Biochemist: A binder for this site has to cover hydrophobic patches on several helices while accommodating the charged and polar groups around them. The target is a DUF86 domain-containing protein from Pseudomonadota.

Its sequence is: MTLKTSNRLPDYLDHMRQAIADAQTFTEGMSPADFMQDRRTQQAVVMSLIVLGEAATKVMDQFPDFAASHAEIPWRNMRGMRNRIAHGYFDINLEVVWDTVQTALPALKNQLGALRPN

The starting design, a 94-residue minibinder, is: SKKEQSQDNFFIRFFAFDILTNEVAKILNENPDGNFSVETVEQLFKSIDGYKDKLKEMIEAGGFSEEDKKGFAEEEAKVKKLVKLYKKLKKLNQ

Predicted complex (target, then binder):
């Protein structure tokens, strides 16, 4: 009988990539004005950022050496984002959320892609 | 509004600032021969400057810890180094 070895690092990295892809998909084709008027999409994007931060937290907690060796990824900032957004989403500036999805998430996606071979 | 100055809005801006700064660093460090898209890097710097200016305004208005101010200052210094490196590498591609 062969015991299945479990390494959740690939799963958590895939969760991060999926969360980025989801936020991009949800906002595809929208203008900033469209986003500001679309409460459902706003909530979906905010949830995607929370999921991103949660997955990053799992990597930091369970694979601290990996996180330390890839300091170009903002692990601590993603954990902080998850903690703060989950508690105060009503106070967050949605224009900043929009800008983050459009400008920062593509770069983060690229940085995460460099972490593993496709 | 009054919520614009909140810790949450500072943090999400800093998150974006850090990501974009690291992206420029990655592009320049991976292309020491200057073989990169000038348009791409300049667009990234424009975005970085927008986040940086807002974060600086928030810090100057007050209400942030010494740790937050130190983290911002360190990242701001990194951007200055990257601008100098960019200018050096851009000349190689002319």
């Amino acid at each position: 009988m062969t015991l299945k070895t479990s390494n959740r690092l690939p799963d958590y990295l895939d969760h991060m990539r999926q969360a980025i892809a989801d936020a991009q998909t949800f906002t595809e084709g929208m203008s900033p004005a469209d986003f500001m008027q679309d409460r459902r999409t706003q909530q979906a994007v905010v949830m995607s950022l929370i999921v991103l931060g949660e997955a990053a937290t799992k990597v930091m907690d369970q694979f601290p050496d990996f996180a330390a060796s890839h300091a170009e990824i903002p692990w601590r900032n993603m954990r902080g984002m998850r903690n703060r957004i989950a508690h105060g989403y009503f106070d967050i500036n949605l224009e900043v959320v929009w800008d983050t999805v459009q400008t920062a998430l593509p770069a983060l996606k690229n940085q995460l892609g460099a972490l593993r071979p496709n | 509004s009054k919520k614009e100055q909140s810790q949450d809005n500072f943090f999400i801006r800093f998150f974006a600032f850090d990501i974009l700064t690291n992206e420029v660093a990655k592009i320049l460090n991976e292309n020491p021969d200057g073989n990169f898209s000038v348009e791409t890097v300049e667009q990234l710097f424009k975005s970085i400057d927008g986040y940086k200016d807002k974060l600086k305004e928030m810090i100057e208005a007050g209400g942030f810890s010494e740790e937050d101010k130190k983290g911002f200052a360190e990242e701001e210094a990194k951007v200055k180094k990257l601008v100098k490196l960019y200018k050096k590498l851009k000349k190689l591609n002319q």

Structural biologist: All the structures, and every verdict on whether binding rises, falls or holds, are computed rather than measured. Each trial is compared with the template, meaning the best design so far.

Biochemist: Binder E23, in helix 1, lies against target A107 and hydrogen-bonds to Q111. Suppose E23W were present. Would this become a poorer binder?

Structural biologist: Yes, a far poorer one, by prediction. No reliable bound arrangement emerges, so I can't describe new contacts. The indole may simply be too bulky for this spot.

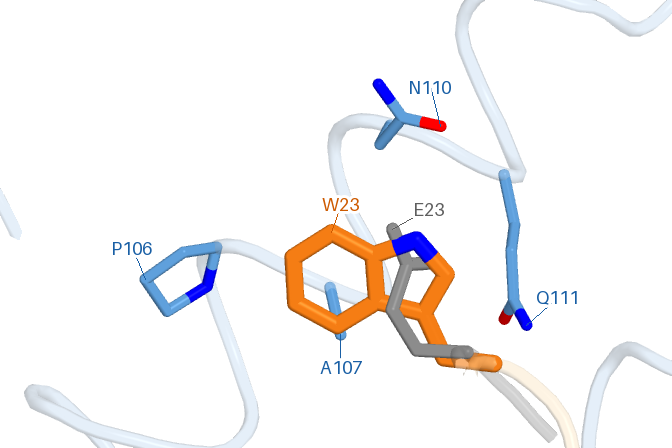
Binder mutation E23W, with the old side chain in gray, the new one in orange, and target P106, A107, N110 and Q111 in blue. Dashes in these pictures mark polar contacts in a single prediction; the text follows the consensus of the predictions, so the two can differ.

Biochemist: On the same helix, binder I19 nestles among target P74, A104, A107 and L108, and its backbone hydrogen-bonds to Q111. Is I19Q tolerated without loss of affinity?

Structural biologist: No, predicted affinity drops sharply, and the binder's placement becomes uncertain. A long, flexible amide probably fits poorly where a compact, branched side chain meets nonpolar neighbours.

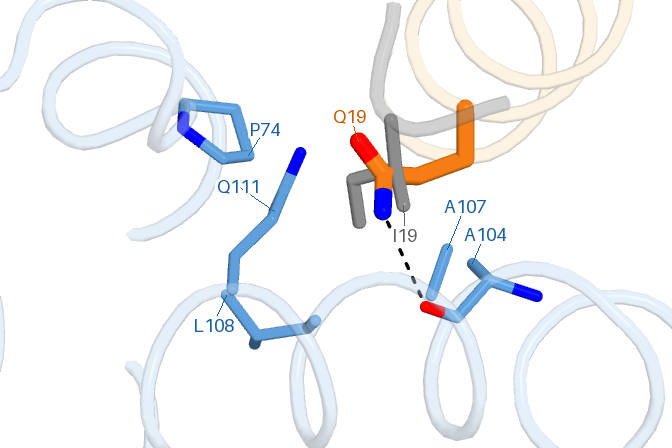
Binder I19Q with target P74, A104, A107, L108 and Q111.

Biochemist: Also in helix 1, D8 touches target R84, while N9 contacts target I92 and N93 and hydrogen-bonds to the backbone of D91 and N93. Binder F15 sits among target P74, N77, M78, M81, T100 and L108. Would D8I/N9E/F15N hurt the binder's grip?

Structural biologist: Yes, it is expected to weaken binding. I8 meets target G88. E9 contacts target N93 and V96, with a hydrogen bond to N93, but loses the backbone bonds. N15 retains only target N77. Pulling an aromatic ring out of a largely hydrophobic pocket is a plausible cause, though the three mutations can't be separated.

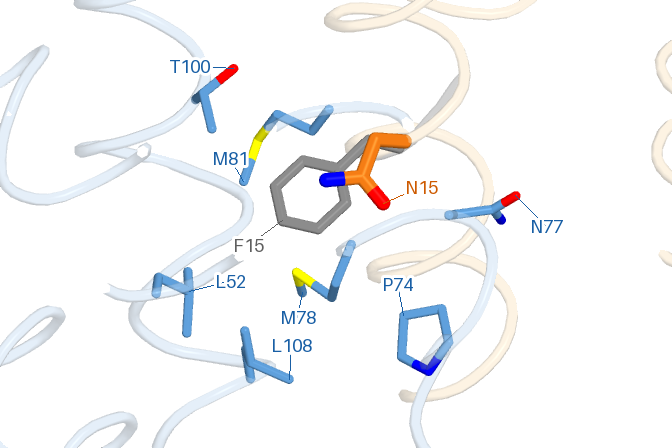
Binder F15N with target P74, N77, M78, M81, T100 and L108.

Biochemist: K3, in the binder's opening loop, grazes target D91. In helix 1, A16 just reaches target T100 and A104, and K26 brushes target N110. Tell me plainly whether K3V/A16M/K26N helps or harms binding.

Structural biologist: It harms predicted binding badly, leaving no trustworthy model of the complex. Methionine might crowd the interface, but such faint original contacts don't identify a culprit.

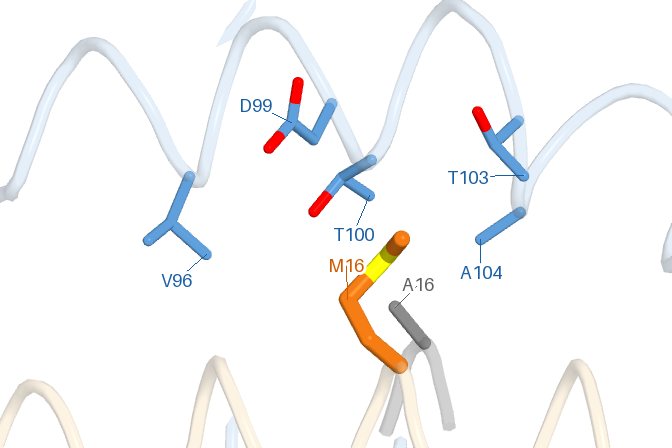
Binder A16M with target V96, D99, T100, T103 and A104.

Biochemist: Take those lightly engaged binder residues K3 and A16 again, along with F11, which rests on target R84 from helix 1. Is binding worse or better with K3H/F11S/A16Q?

Structural biologist: Worse, according to the calculation, and again the binder can't be placed with confidence. Both this trial and the previous one enlarge A16, which suggests limited room without proving it. The starting design remains the template.

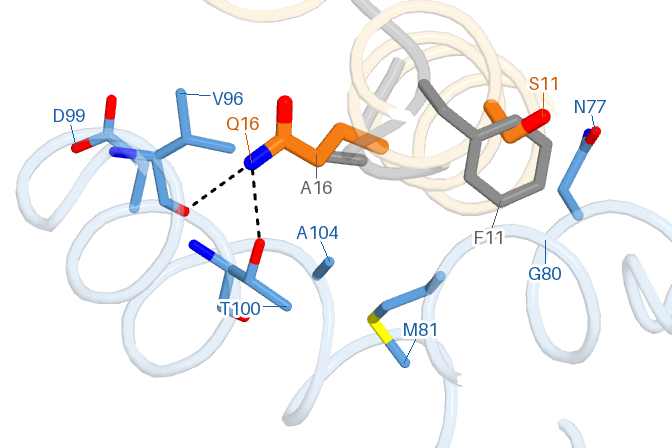
Binder A16Q and F11S with target N77, G80, M81, V96, T100 and A104.

Biochemist: Binder K26 has only that glancing contact with target N110. Would K26R alone make a stronger or a weaker candidate?

Structural biologist: Stronger, the prediction suggests, so it becomes the template. R26 lies against target Q111, while binder E23 gives up its hydrogen bond to that residue. Arginine's longer reach and flat guanidinium group may provide a better contact surface.

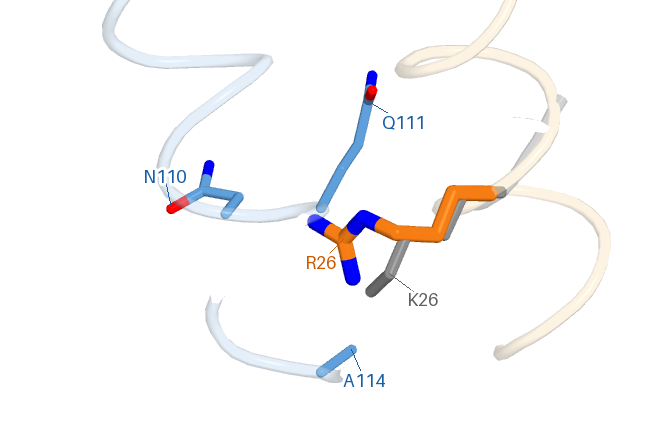
Binder K26R with target N110, Q111 and A114.

Biochemist: F14 in helix 1 now skims target N77, and S47 in helix 2 skims target T103. I19 still contacts target P74, A104, A107 and L108. Suppose F14M/I19T/S47N were present. Would the binder be poorer?

Structural biologist: No, it is predicted to be better, and all three mutations join the template. M14 settles against target N77, while N47 remains marginal. T19 loses target P74 but keeps the other contacts, including the backbone bond to Q111. Elsewhere, binder I12 gains target T100, and binder D8 comes close to target D91.

No single mutation can take the credit. Still, threonine is short and beta-branched like isoleucine, so shape may explain why position 19 accepts it but not glutamine.

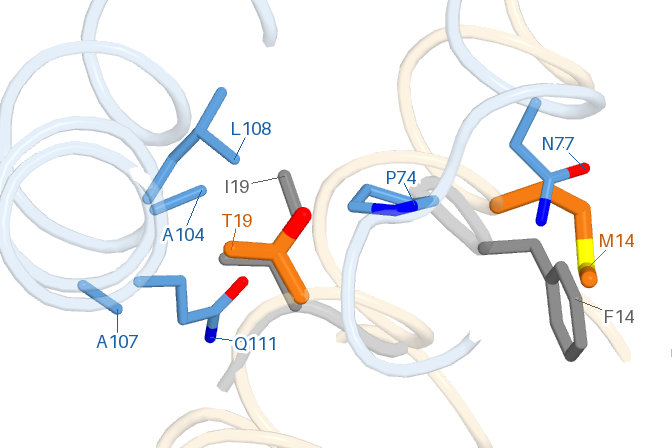
Binder I19T and F14M with target P74, N77, A104, A107, L108 and Q111.

Biochemist: Binder L20, in helix 1, covers target T103 and A104. Would L20A loosen the binder's hold?

Structural biologist: Yes, modelled binding weakens greatly. A20 makes no consistent contact. Binder F15 picks up target A104, but binder I12 loses target T100, and binder T19 and Y51 each lose a hydrogen bond. Leucine's hydrophobic bulk seems to fill a gap and help seat its neighbours, so the template keeps it.

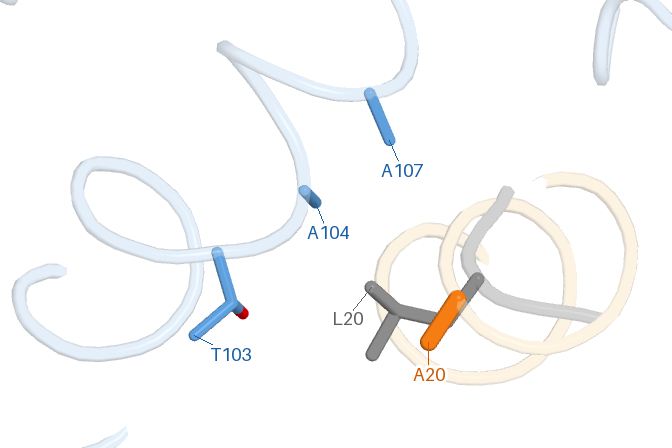
Binder L20A with target T103, A104 and A107.

Biochemist: Q5, in the binder's opening loop, has no lasting contact with the target. Is Q5K tolerated without loss of affinity?

Structural biologist: Yes, with computed affinity about unchanged. K5 touches target D91, but no salt bridge appears, and a contact from a presumably mobile loop may be worth little. It isn't carried forward.

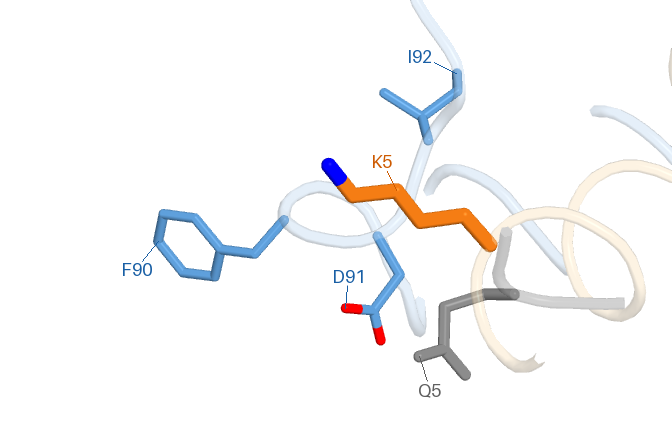
Binder Q5K with target F90, D91 and I92.

Biochemist: Binder D8, early in helix 1, now sits near target D91, another negative charge. Would D8V hurt the binder's grip?

Structural biologist: No, it is predicted to improve it greatly, and D8V enters the template. V8 tucks against target R84, I85, G88, D91 and I92. Binder K3 and S6 also gain contact with target D91, and binder N47 with target T103. The likely benefit is twofold: charge repulsion disappears, and a compact hydrophobic group fills the patch. The similar D8I appears in a losing trial, but its companion mutations may mask any benefit.

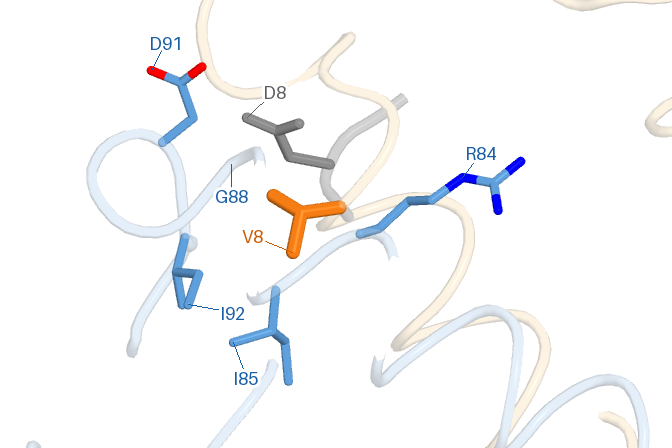
Binder D8V with target R84, I85, G88, D91 and I92.

Biochemist: Binder K3 now leans on target D91, and Q7 in helix 1 grazes target R84. From helix 2, Y51 hydrogen-bonds to target T103 and the backbone of D99 and T100. Plainly, does K3Y/Q7E/Y51T help or harm?

Structural biologist: Neither, really, in the prediction, so the template stands. Y3 and T51 make no stable contact, but E7 forms a salt bridge with target R84, and binder D18 adds packing against target N77. Gains may offset losses, so I wouldn't conclude that Y51 is dispensable.

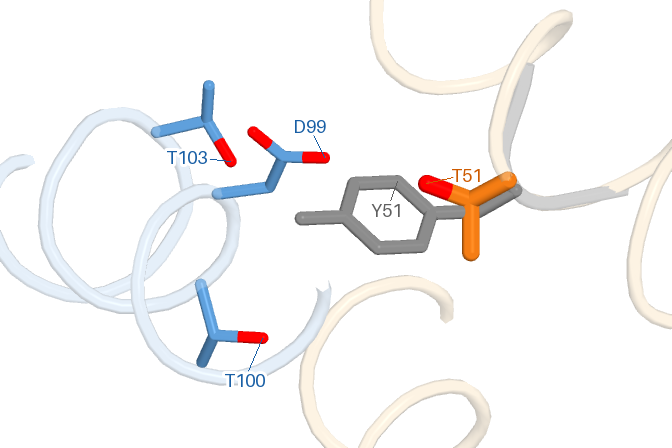
Binder Y51T with target D99, T100 and T103.

Biochemist: Binder N9 still bonds to the backbone of target D91 and N93, and A16 lightly touches target T100 and A104. Binder A25, also in helix 1, has no regular partner. Is binding worse or better with N9D/A16M/A25L?

Structural biologist: Much worse, as modelled. D9 loses the backbone bonds and only brushes target N93 and V96. M16 presses against target V96, D99, T100 and A104, L25 stays unengaged, and the opening loop's contacts rearrange. Aspartate lacks asparagine's hydrogen-bond donor and brings negative charge toward target D91, which could explain the loss. Methionine may also act as a wedge despite its added contacts; neither effect is isolated.

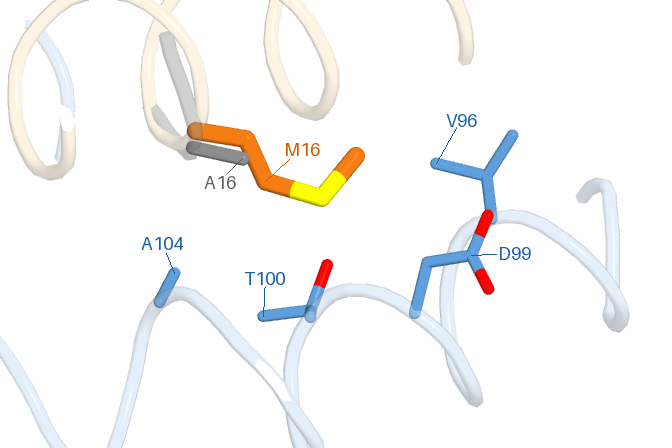
Binder A16M with target V96, D99, T100 and A104.

Biochemist: Binder S6, in the opening loop, rests against target D91. Would S6H be a stronger or a weaker candidate?

Structural biologist: Neither; it is predicted to be equivalent and isn't adopted. H6 adds a hydrogen bond to target D91, while binder Y51 loses its bond to target T103. The two changes may cancel.

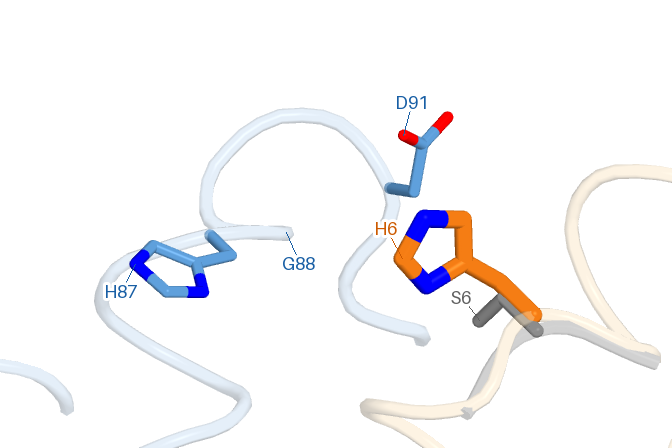
Binder S6H with target H87, G88 and D91.

Biochemist: Binder F11 now lies across target G80, M81 and R84. Suppose F11Y were present. Would that make a poorer binder?

Structural biologist: No, it is expected to be about as good as before. Y11 keeps target G80 and R84 but loses M81. The added hydroxyl apparently finds no useful partner, and F11 stays.

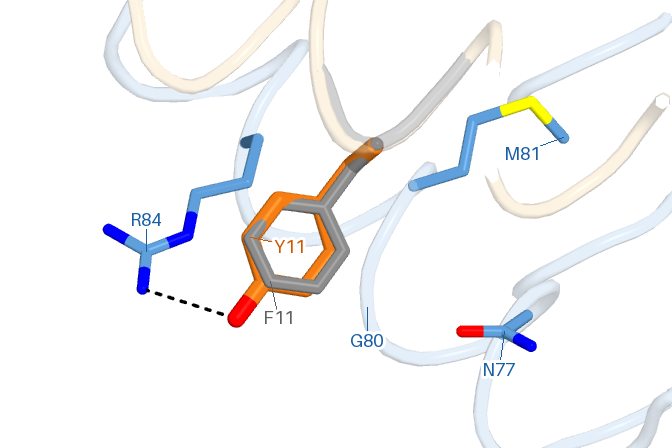
Binder F11Y with target N77, G80, M81 and R84.

Biochemist: What about removing that ring from target G80, M81 and R84 altogether? Is F11T tolerated?

Structural biologist: Yes, with little change in predicted affinity, though the template again keeps F11. T11 also contacts target G80 and R84, which suggests this position doesn't need an aromatic side chain.

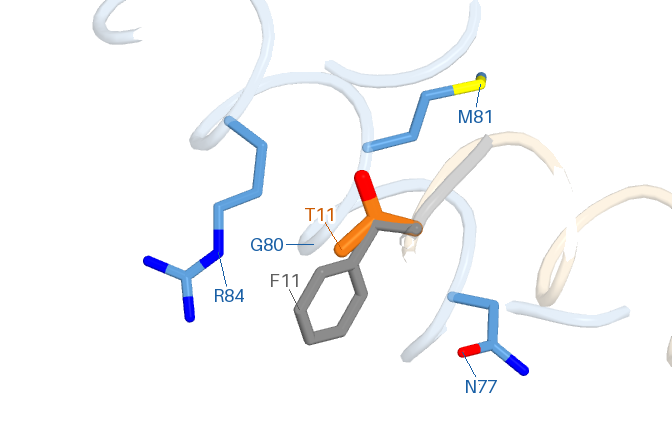
Binder F11T with target N77, G80, M81 and R84.

Biochemist: Binder D18, in helix 1, touches target P74 and hydrogen-bonds to N77. Would D18Q weaken the grip?

Structural biologist: No, computed binding holds steady, and the template is unchanged. Q18 preserves both interactions, so hydrogen bonding probably matters more here than charge.

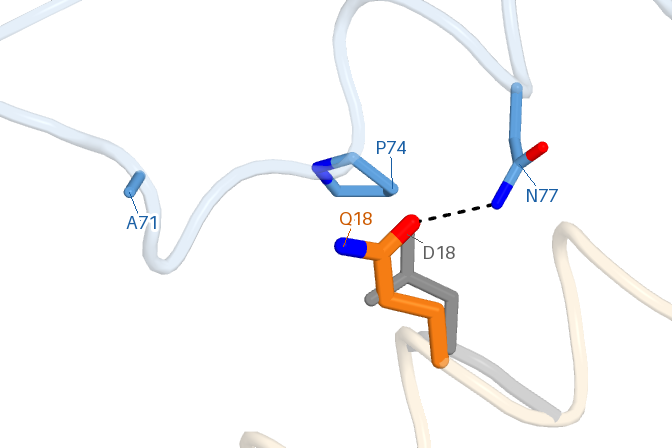
Binder D18Q with target A71, P74 and N77.

Biochemist: Which design comes out best overall?

Structural biologist: The one carrying D8V/F14M/I19T/K26R/S47N. It is predicted to bind far better than the starting design, with a confidently modelled interface.

Its sequence is: SKKEQSQVNFFIRMFAFDTLTNEVARILNENPDGNFSVETVEQLFKNIDGYKDKLKEMIEAGGFSEEDKKGFAEEEAKVKKLVKLYKKLKKLNQ

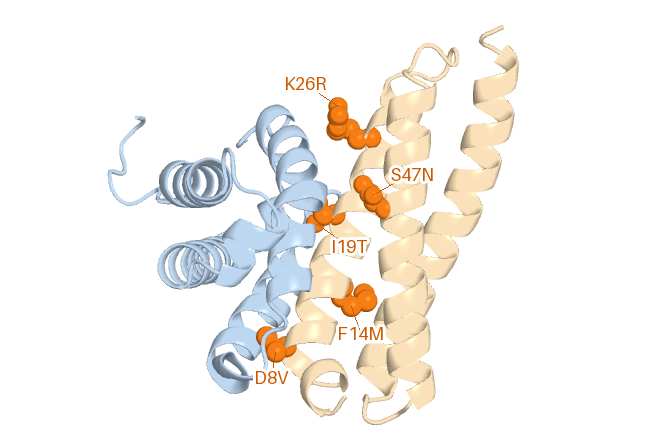
The whole final complex, with the target in pale blue, the binder in pale orange, and the side chains that differ from the start as orange spheres.

Biochemist: So what does this target want from a binder?

Structural biologist: The predictions favor an interface carried mainly by the hydrophobic face of binder helix 1. That means compact V8 near target I85 and I92, I12 against target V96, aromatic F15 in the pocket around target M78 and M81, and L20 over target T103 and A104. Single mutations support V8 and L20 most directly. Binder position 19 appears to suit a short, branched residue.

Around that face, they favor polar groups with partners: N9 bonding to the target backbone, aspartate or glutamine at 18 for target N77, and Y51 reaching from helix 2 to target T103. Arginine is preferred to lysine at binder position 26, although its contact isn't evident in the final model. Binder positions 5, 6 and 11 allow some latitude.

They argue against an acid at binder position 8, and possibly 9, near target D91, and against glutamine at 19, alanine at 20 and tryptophan at 23. Keeping A16 small also looks prudent, though every enlargement there comes with other mutations.